The target is cytochrome c from Hyphomicrobiales.

Target sequence: MMKFSALLFGALLVATPVTAQQPNRALILECMACHGDDGIAKDKDVPHLAGQSYDYLLRQMRNFQSGKRPHKEMKVMSRLMDDSEMQEIADYYSRLPRDPKS

Starting minibinder sequence: MKPYPVKVFIDDGDDPGIDFAMAQFSVSKRYVIEIELYKDENGNLKAEIVVQERNDPDDPSSESWLIREVVVKLESREEADELIELFKSLQ

Co-folded model of the target and the binder:
């Protein structure tokens, strides 16, 4: 009885199908915590990223990582990324609509 | 006559000339102008002019984000150096 309901509840399946992408997306989730999943930041001290050009976004992440553009928080975040990850982040945000209500 | 803060970041590296520089300055409650001098993947020296809009024009401490950009190729490193000296003078 408990064995059957525990097995059929699919608690294992709920965790796996939706969260199976989490390891591949963990860094994007860190970006979203500040810049928003729609690229519209909640904090006034954080710029919006939605719809900014791919080249600009990628160049700024590289500039933060190298220290050419100083910024405490973005230097830490950018140094957690390799270049292919920065390209993925730039691609994600550059394709978002600038106005989420459009 | 600078009612709004100006930020200038310059990293000319170990070699002569400018490999990177950025100046950002507020021109109103709503708009920020950013100018970036950089070298692209092919070694071409570029200047990008960025018009940014502040997140909240009623809060001058709020961040801004790009609304327009223009990129041009510079003819020489000396042009970049001259422009950077002008940026330094605005501080």
């Amino acid at each position: 009885m408990m064995k059957f309901s525990a097995l059929l509840f699919g608690a294992l399946l709920v965790a796996t199908p939706v969260t199976a992408q989490q390891p591949n997306r963990a860094l994007i989730l860190e970006c979203m915590a500040c810049h928003g999943d729609d690229g519209i930041a909640k904090d006034k001290d954080v710029p919006h990223l939605a719809g900014q050009s791919y080249d600009y976004l990628l160049r700024q992440m590289r500039n933060f990582q190298s220290g050419k553009r100083p910024h405490k928080e973005m230097k830490v975040m950018s140094r957690l990324m390799d270049d292919s990850e920065m390209q993925e982040i730039a691609d994600y945000y550059s394709r978002l609509p600038r106005d989420p209500k459009s | 006559m600078k009612p709004y803060p100006v930020k200038v970041f310059i990293d000319d590296g170990d070699d002569p000339g400018i490999d990177f520089a950025m100046a950002q300055f507020s021109v109103s409650k709503r708009y920020v102008i950013e100018i970036e001098l950089y070298k692209d993947e092919n070694g071409n020296l570029k200047a990008e002019i960025v018009v940014q809009e502040r997140n909240d024009p009623d809060d001058p401490s709020s961040e801004s984000w790009l609304i327009r950009e223009v990129v041009v190729k510079l003819e020489s490193r000396e042009e970049a150096d001259e422009l950077i000296e002008l940026f330094k003078s605005l501080q």

None of these binders has been made or tested; every structure and binding effect is a computed prediction.

What do serine in place of Asp19 and glutamate in place of Ser61 do to the binder's affinity for the target?

Result: Nothing meaningful; predicted affinity holds steady, and neither mutation is kept. Loop position 19 has no lasting target contact with either side chain. In another loop, Ser61 hydrogen-bonds to the target's Lys44, whereas Glu61 only grazes the target's Asp45, so that bond appears dispensable.

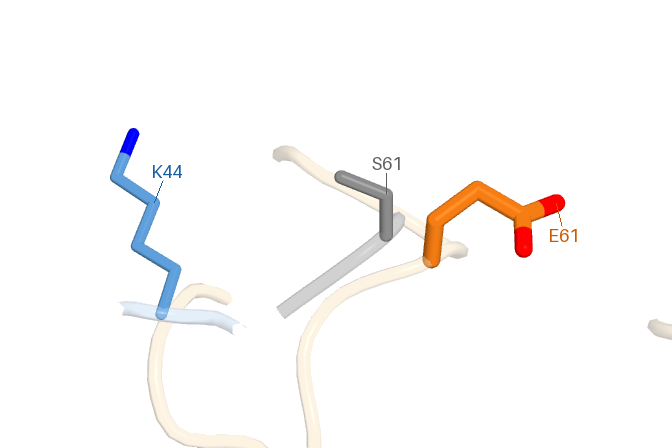
Glutamate in place of Ser61 near the target's Lys44, with the old side chain gray, the new one orange and target residues blue. Dashes in these pictures mark polar contacts in a single prediction; the text follows the consensus of the predictions, so the two can differ.

Would a candidate with lysine in place of Trp65 be preferred over the starting binder for engaging the target?

Result: No, the starting binder is predicted to bind far better. Trp65, on the fifth strand, rests against the target's Ile40, His48, Ala50 and Arg98; with lysine, the binder cannot be placed reliably. A thin, positive side chain probably cannot replace the broad ring, especially beside an arginine.

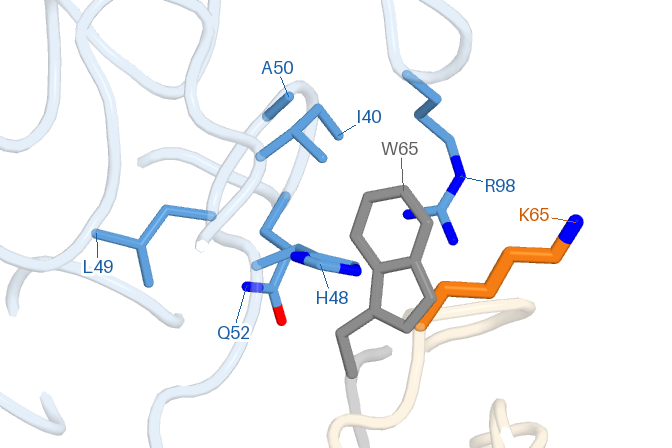
Lysine in place of Trp65, laid onto the earlier pose, with the target's Ile40, His48, Ala50 and Arg98.

Is lysine in place of the binder's Val50 deleterious to binding?

Result: Yes, severely so in the prediction. Val50, on the fourth strand, packs against the target's Tyr56, and the lysine candidate has no dependable binding position. The likely trouble is a long, charged side chain where a compact, nonpolar one meets an aromatic ring.

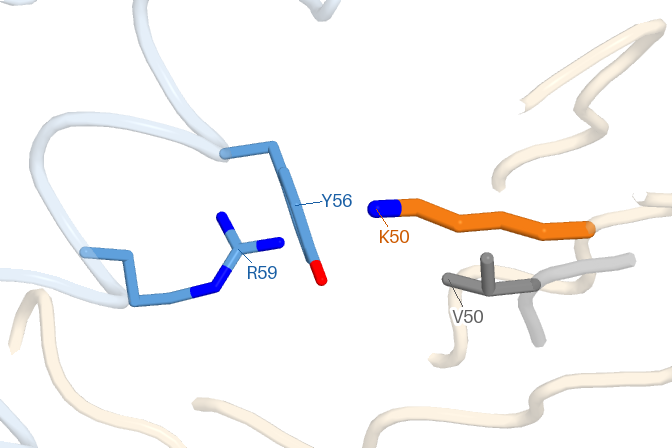
Lysine in place of Val50, with the target's Tyr56 and Arg59.

How do valine in place of Ile18 and leucine in place of Asn55 affect the binder's affinity?

Result: They raise predicted affinity, and this candidate becomes the best design so far. Both sit in loops. Val18 reaches the target's Arg62 and Lys68, where Ile18 had no stable contact. Leu55 gives up asparagine's hydrogen bond to the backbone of the target's Val46, but keeps touching its His48 and adds packing on its Lys44. The binder's Asp11 and Asp19 gain salt bridges to the target's Lys68 and Arg59, respectively, while the binder's Phe20 loses its packing. Either mutation could account for the gain.

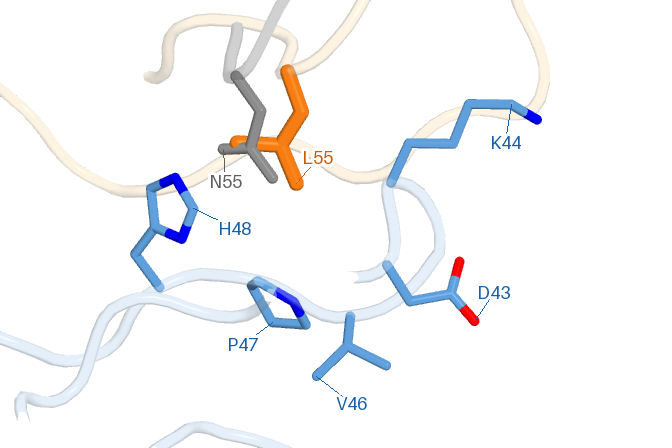
Leucine in place of Asn55, with the target's Lys44, Val46 and His48.

Would a binder with tyrosine in place of Val18 and isoleucine in place of Val50 be preferred over the best design so far?

Result: No, the best design so far is expected to bind better. Tyr18 loses valine's contacts with the target's Arg62 and Lys68, while Ile50 still meets the target's Tyr56. That points toward the bulky ring at 18, though isoleucine may also fit less well.

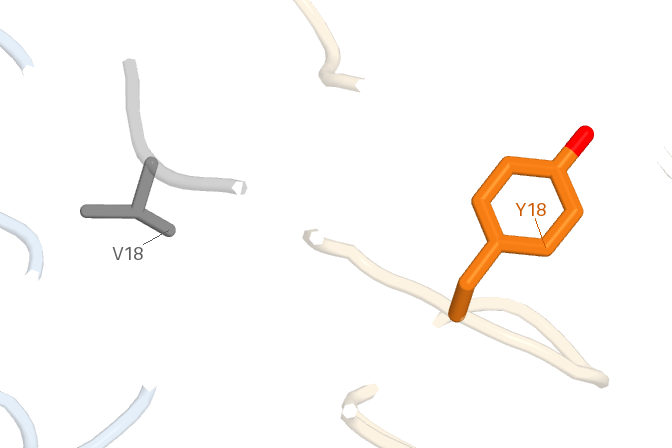
Tyrosine in place of Val18, with the old binder laid onto the new pose and no target residue close enough to draw.

Are glutamate in place of Asp15 and alanine in place of Glu63 deleterious to the binder's hold on the target?

Result: No; the pair is predicted to be advantageous, and both are carried forward. Loop position 15 has no steady target contact either way. Ala63, also in a loop, preserves the backbone-to-backbone hydrogen bond with the target's Lys44 and the packing on its Asp45, Val46 and Pro47. Removing a negative charge beside that aspartate may help, although the mutation is not tested alone. Elsewhere, the binder's Phe20 regains its packing and Asp11 loses its salt bridge.

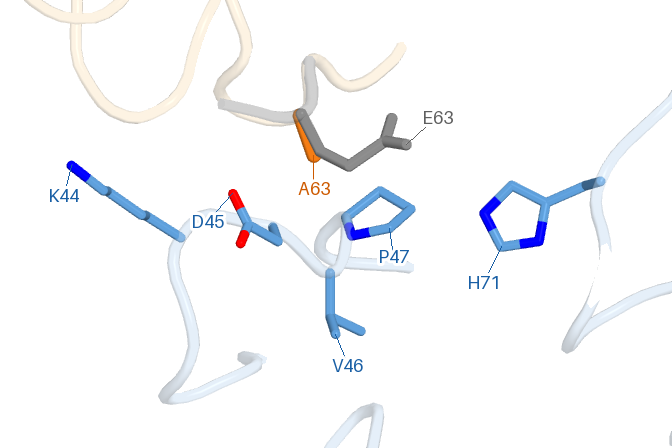
Alanine in place of Glu63, with the target's Lys44, Asp45, Val46 and Pro47.

What do proline in place of the binder's Glu41 and glycine in place of its Ala63 do to affinity?

Result: They sharply lower predicted affinity. Loop residue Glu41 only brushes the target's Arg62, and proline loses even that. Gly63 loses alanine's backbone hydrogen bond and packing, and the binder shifts on the target. Glycine may leave its loop too flexible, though proline could also distort the fold.

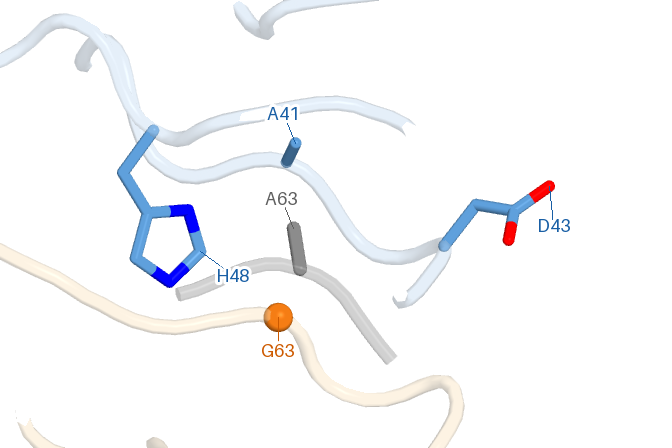
Glycine in place of Ala63, with the old binder laid onto the new pose and the target's Ala41, Asp43 and His48.

Would a binder with threonine in place of Leu55 be preferred over the best design so far?

Result: No; neither is predicted to bind better, and leucine stays. Threonine keeps the contact with the target's His48 and trades packing on its Lys44 for a hydrogen bond to that residue's backbone. Polar and nonpolar contacts seem to serve about equally here.

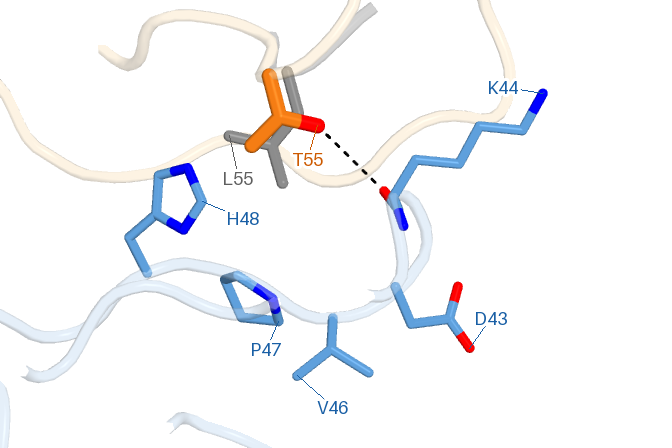
Threonine in place of Leu55, with the target's Lys44 and His48.

Are glutamate in place of the binder's Ala63 and serine in place of its Glu69 deleterious to binding?

Result: Yes, the pair is predicted to be deleterious. Glu63 makes the same contacts as alanine but returns a negative charge beside the target's Asp45. On the fifth strand, Ser69 loses glutamate's hydrogen bond to the target's Ser53, presumably being too short. Both changes may contribute.

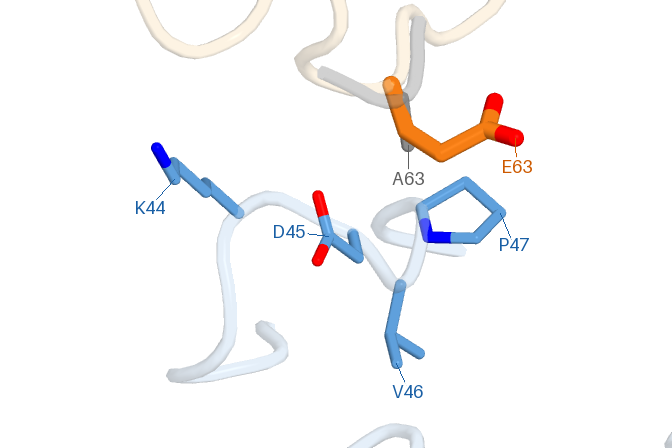
Glutamate in place of Ala63, with the target's loop from Lys44 to Pro47.

What happens to affinity with glutamate in place of Asp59 and asparagine in place of Ser62 in the binder?

Result: Predicted affinity falls steeply. Glu59 still touches the target's Lys44 but lacks aspartate's salt bridge to it, and Asn62 loses serine's contact with the same lysine. The binder's Asp56 loses its bridge there too. This loop seems to need short side chains to fit around the lysine.

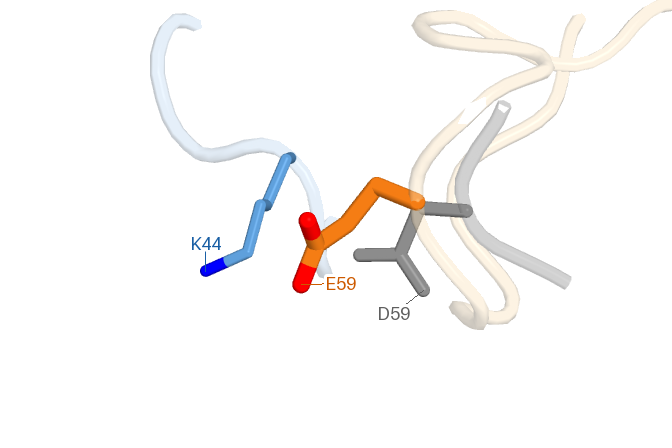
Glutamate in place of Asp59, with the target's Lys44.

Would a binder with glutamine in place of Glu41 and lysine in place of Glu48 be preferred over the best design so far?

Result: No, it is predicted to bind far worse. Position 41 just skims the target's Arg62 either way. On the fourth strand, Glu48 forms a salt bridge with the target's Arg59; Lys48 pairs with the target's Asp55 instead, but puts a positive charge near that arginine. The charge reversal is the likelier cause.

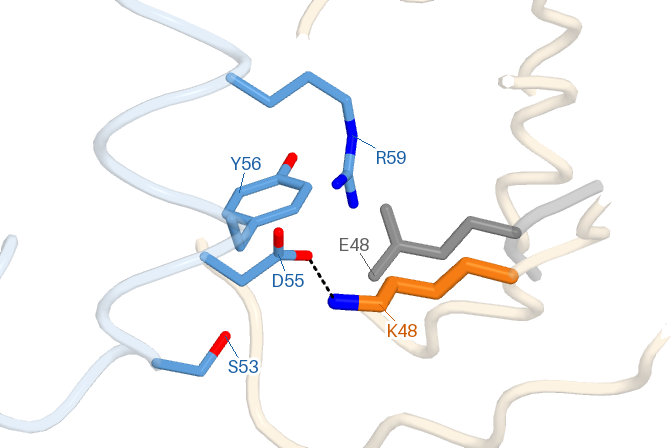
Lysine in place of Glu48, with the target's Asp55, Tyr56 and Arg59.

Are glycine in place of the binder's Phe20 and arginine in place of its Leu66 deleterious to binding?

Result: Yes, strongly, by prediction. Glycine removes the loop's ring from the target's Asn63 and Lys68. On the fifth strand, Arg66 still packs on the target's Gln52 and Tyr56 and keeps a backbone hydrogen bond to its Arg98, but loses the one to its Gln52. The binder's Val50 and Gln52 also lose contact with the target's Tyr56, suggesting that arginine disturbs this cluster.

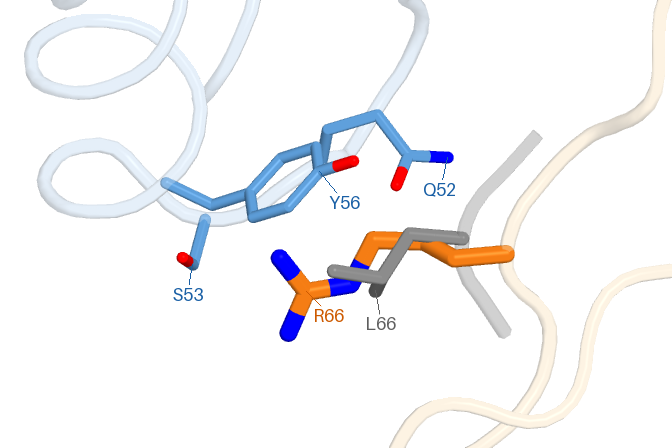
Arginine in place of Leu66, with the target's Gln52, Ser53 and Tyr56.

What does glutamate in place of Ser61, on its own, do to the binder's affinity?

Result: It raises predicted affinity, giving a new best design so far. Both side chains make only glancing contact with the target's Asp45, so the contacts do not explain the gain. The same mutation was part of the neutral first candidate, but there it came with a second change and serine still had a hydrogen bond to lose.

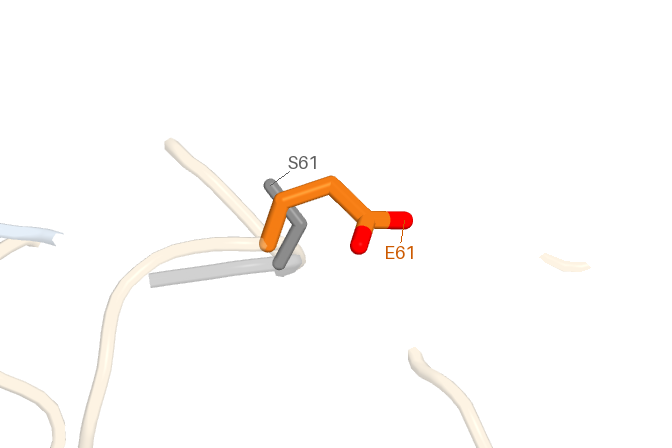
Glutamate in place of Ser61, with no target residue close enough to draw.

Would a binder with leucine in place of Phe20 and aspartate in place of Glu36 be preferred over the best design so far?

Result: No, the best design so far has the better predicted binding. Leu20 loses phenylalanine's packing on the target's Asn63 and Lys68. On the third strand, Asp36 keeps the salt bridge to the target's Arg59 and the hydrogen bond to its Gln60, but loses the packing on that arginine and the hydrogen bond to its Asn63. Both replacements may lack the necessary reach.

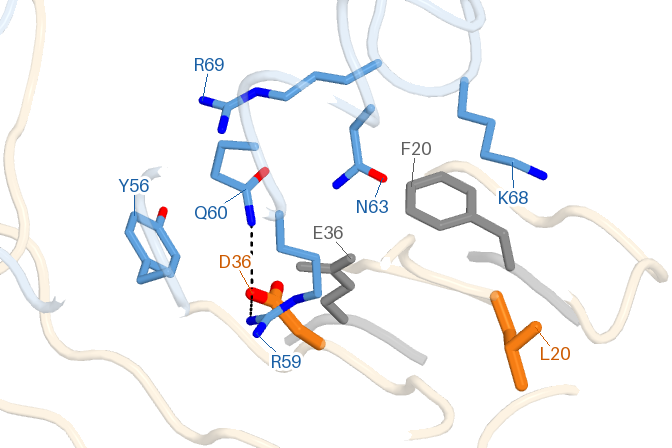
Leucine in place of Phe20 and aspartate in place of Glu36, with the target's Arg59, Gln60, Asn63 and Lys68.

Are alanine in place of the binder's Glu48 and glycine in place of its Leu55 deleterious to binding?

Result: Yes, the predicted loss is large. Ala48 cannot form a salt bridge with the target's Arg59, and Gly55 gives up the packing on the target's Lys44 and His48. The binder's Glu69 picks up a bridge to the arginine, apparently without making up the difference.

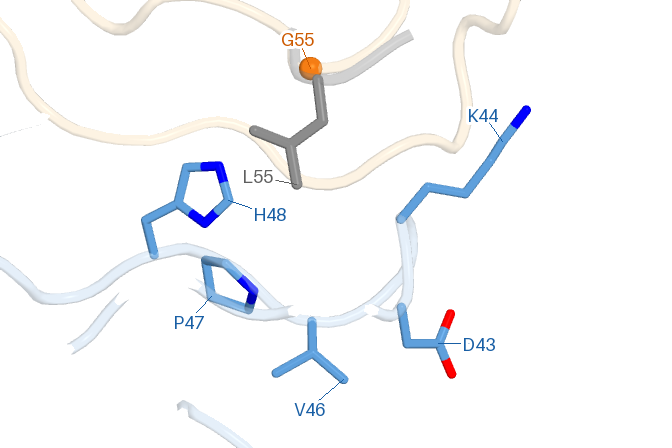
Glycine in place of Leu55, with the target's Lys44 and His48.

How does the binder's affinity respond to arginine in place of Asp11 and aspartate in place of Glu36?

Result: It drops markedly in the prediction. Loop position 11 still touches the target's Lys68, but now sets positive against positive. Asp36 again misses the target's Asn63, and the binder's Phe20 loses its packing. Charge repulsion may add to the cost of the shorter acid.

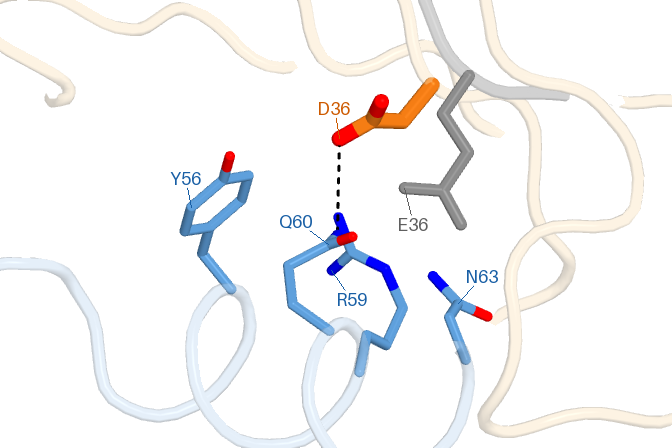
Aspartate in place of Glu36, with the target's Tyr56, Arg59, Gln60 and Asn63.

Would a binder with glutamine in place of Glu34 and aspartate in place of Glu36 be preferred over the best design so far?

Result: No, the best design so far is expected to bind much better. Glu34, on the third strand, packs against and hydrogen-bonds to the target's Tyr56; Gln34 hardly reaches it, perhaps because an amide accepts the hydroxyl's hydrogen bond less well than a carboxylate. Asp36 has the same reduced contacts as before. Every candidate carrying it fares worse, though it never appears alone.

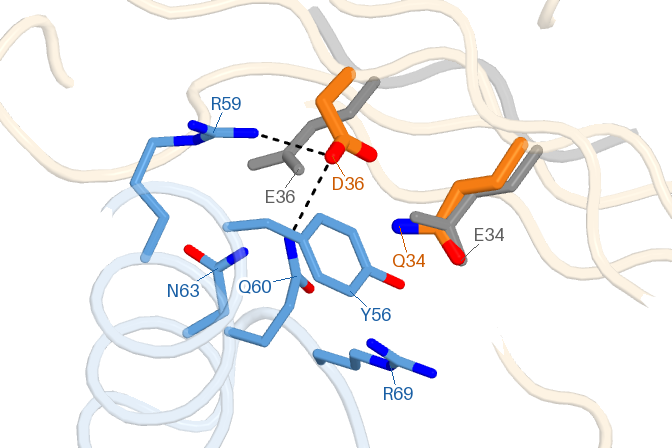
Glutamine in place of Glu34 and aspartate in place of Glu36, with the target's Tyr56, Arg59, Gln60 and Asn63.

Are aspartate in place of the binder's Tyr38 and leucine in place of its Ala63 deleterious to binding?

Result: Yes, predicted binding is far weaker. On the third strand, Asp38 trades tyrosine's packing on the target's Arg59 for a salt bridge to its Lys68. Leu63 loses the backbone hydrogen bond to the target's Lys44, and the binder's Leu55 and Asp56 lose their hold on that lysine. Leucine's branched bulk may unseat the loop, but the missing ring could matter as much.

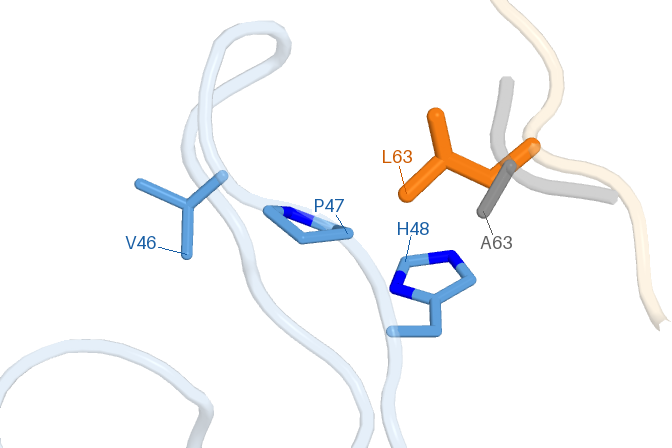
Leucine in place of Ala63, with the old binder laid onto the new pose and the target's Val46, Pro47 and His48.

What do asparagine in place of Ser64 and tryptophan in place of Leu66 do to the binder's affinity?

Result: They greatly lower predicted affinity. Position 64, on the fifth strand, only grazes the target's Pro47 either way. Trp66 packs on the target's Gln52 and Arg98, but loses the contact with its Tyr56 and the backbone hydrogen bond to its Gln52. The ring is probably too large for leucine's space.

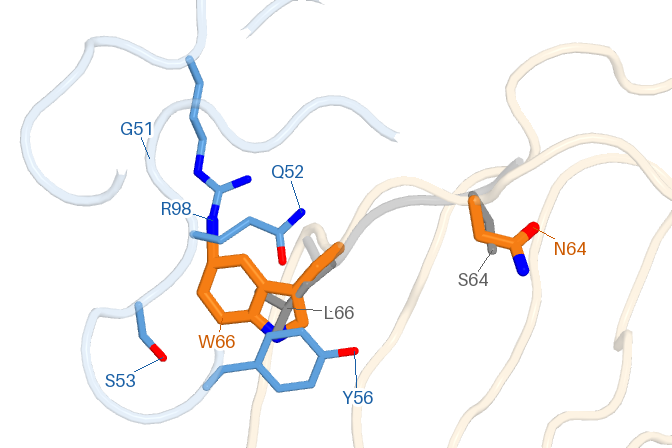
Asparagine in place of Ser64 and tryptophan in place of Leu66, with the target's Gln52, Tyr56 and Arg98.

The best design overall has glutamate in place of Asp15, valine in place of Ile18, leucine in place of Asn55, glutamate in place of Ser61 and alanine in place of Glu63. It has a confidently modelled interface and is predicted to bind far better than the starting binder.

Final sequence: MKPYPVKVFIDDGDEPGVDFAMAQFSVSKRYVIEIELYKDENGNLKAEIVVQERLDPDDPESASWLIREVVVKLESREEADELIELFKSLQ

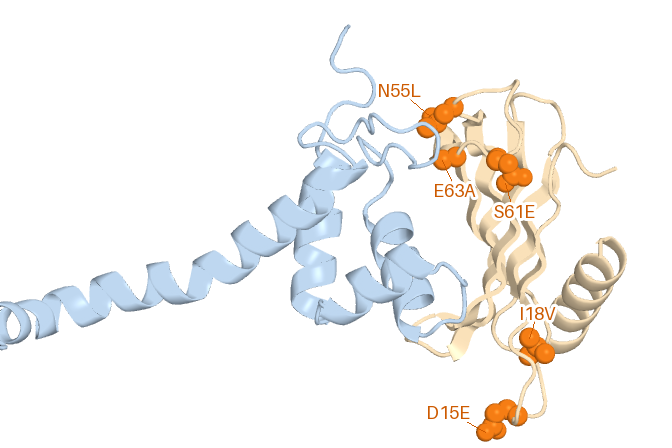
The final complex, with the target pale blue, the binder pale orange and the side chains that differ from the start as orange spheres.

For this target, the predictions favor tryptophan at binder position 65, against the target's His48 and Arg98, and compact valine at 50, against its Tyr56. Lysine at either position is enough to cause a large predicted loss.

Judging mostly from paired mutations, they also favor leucine at 66 and glutamates at 34, 36 and 48 along the target's helix bearing Tyr56, Arg59, Gln60 and Asn63. The binder's Tyr38 and Phe20 supply aromatic packing, and its Glu69 a hydrogen bond. Facing the target's Lys44 loop, the preferred binder has aspartates at 56 and 59, serine at 62, leucine or threonine at 55, and alanine at 63 with its backbone hydrogen bond intact. Glutamate at 61 helps in the later design, for no visible reason.

The predictions argue against positive charges near the target's Arg59 and Lys68, changing the length of the binder's acids at 36 and 59, glycine at its contact positions, and bulkier side chains at its positions 63 and 66.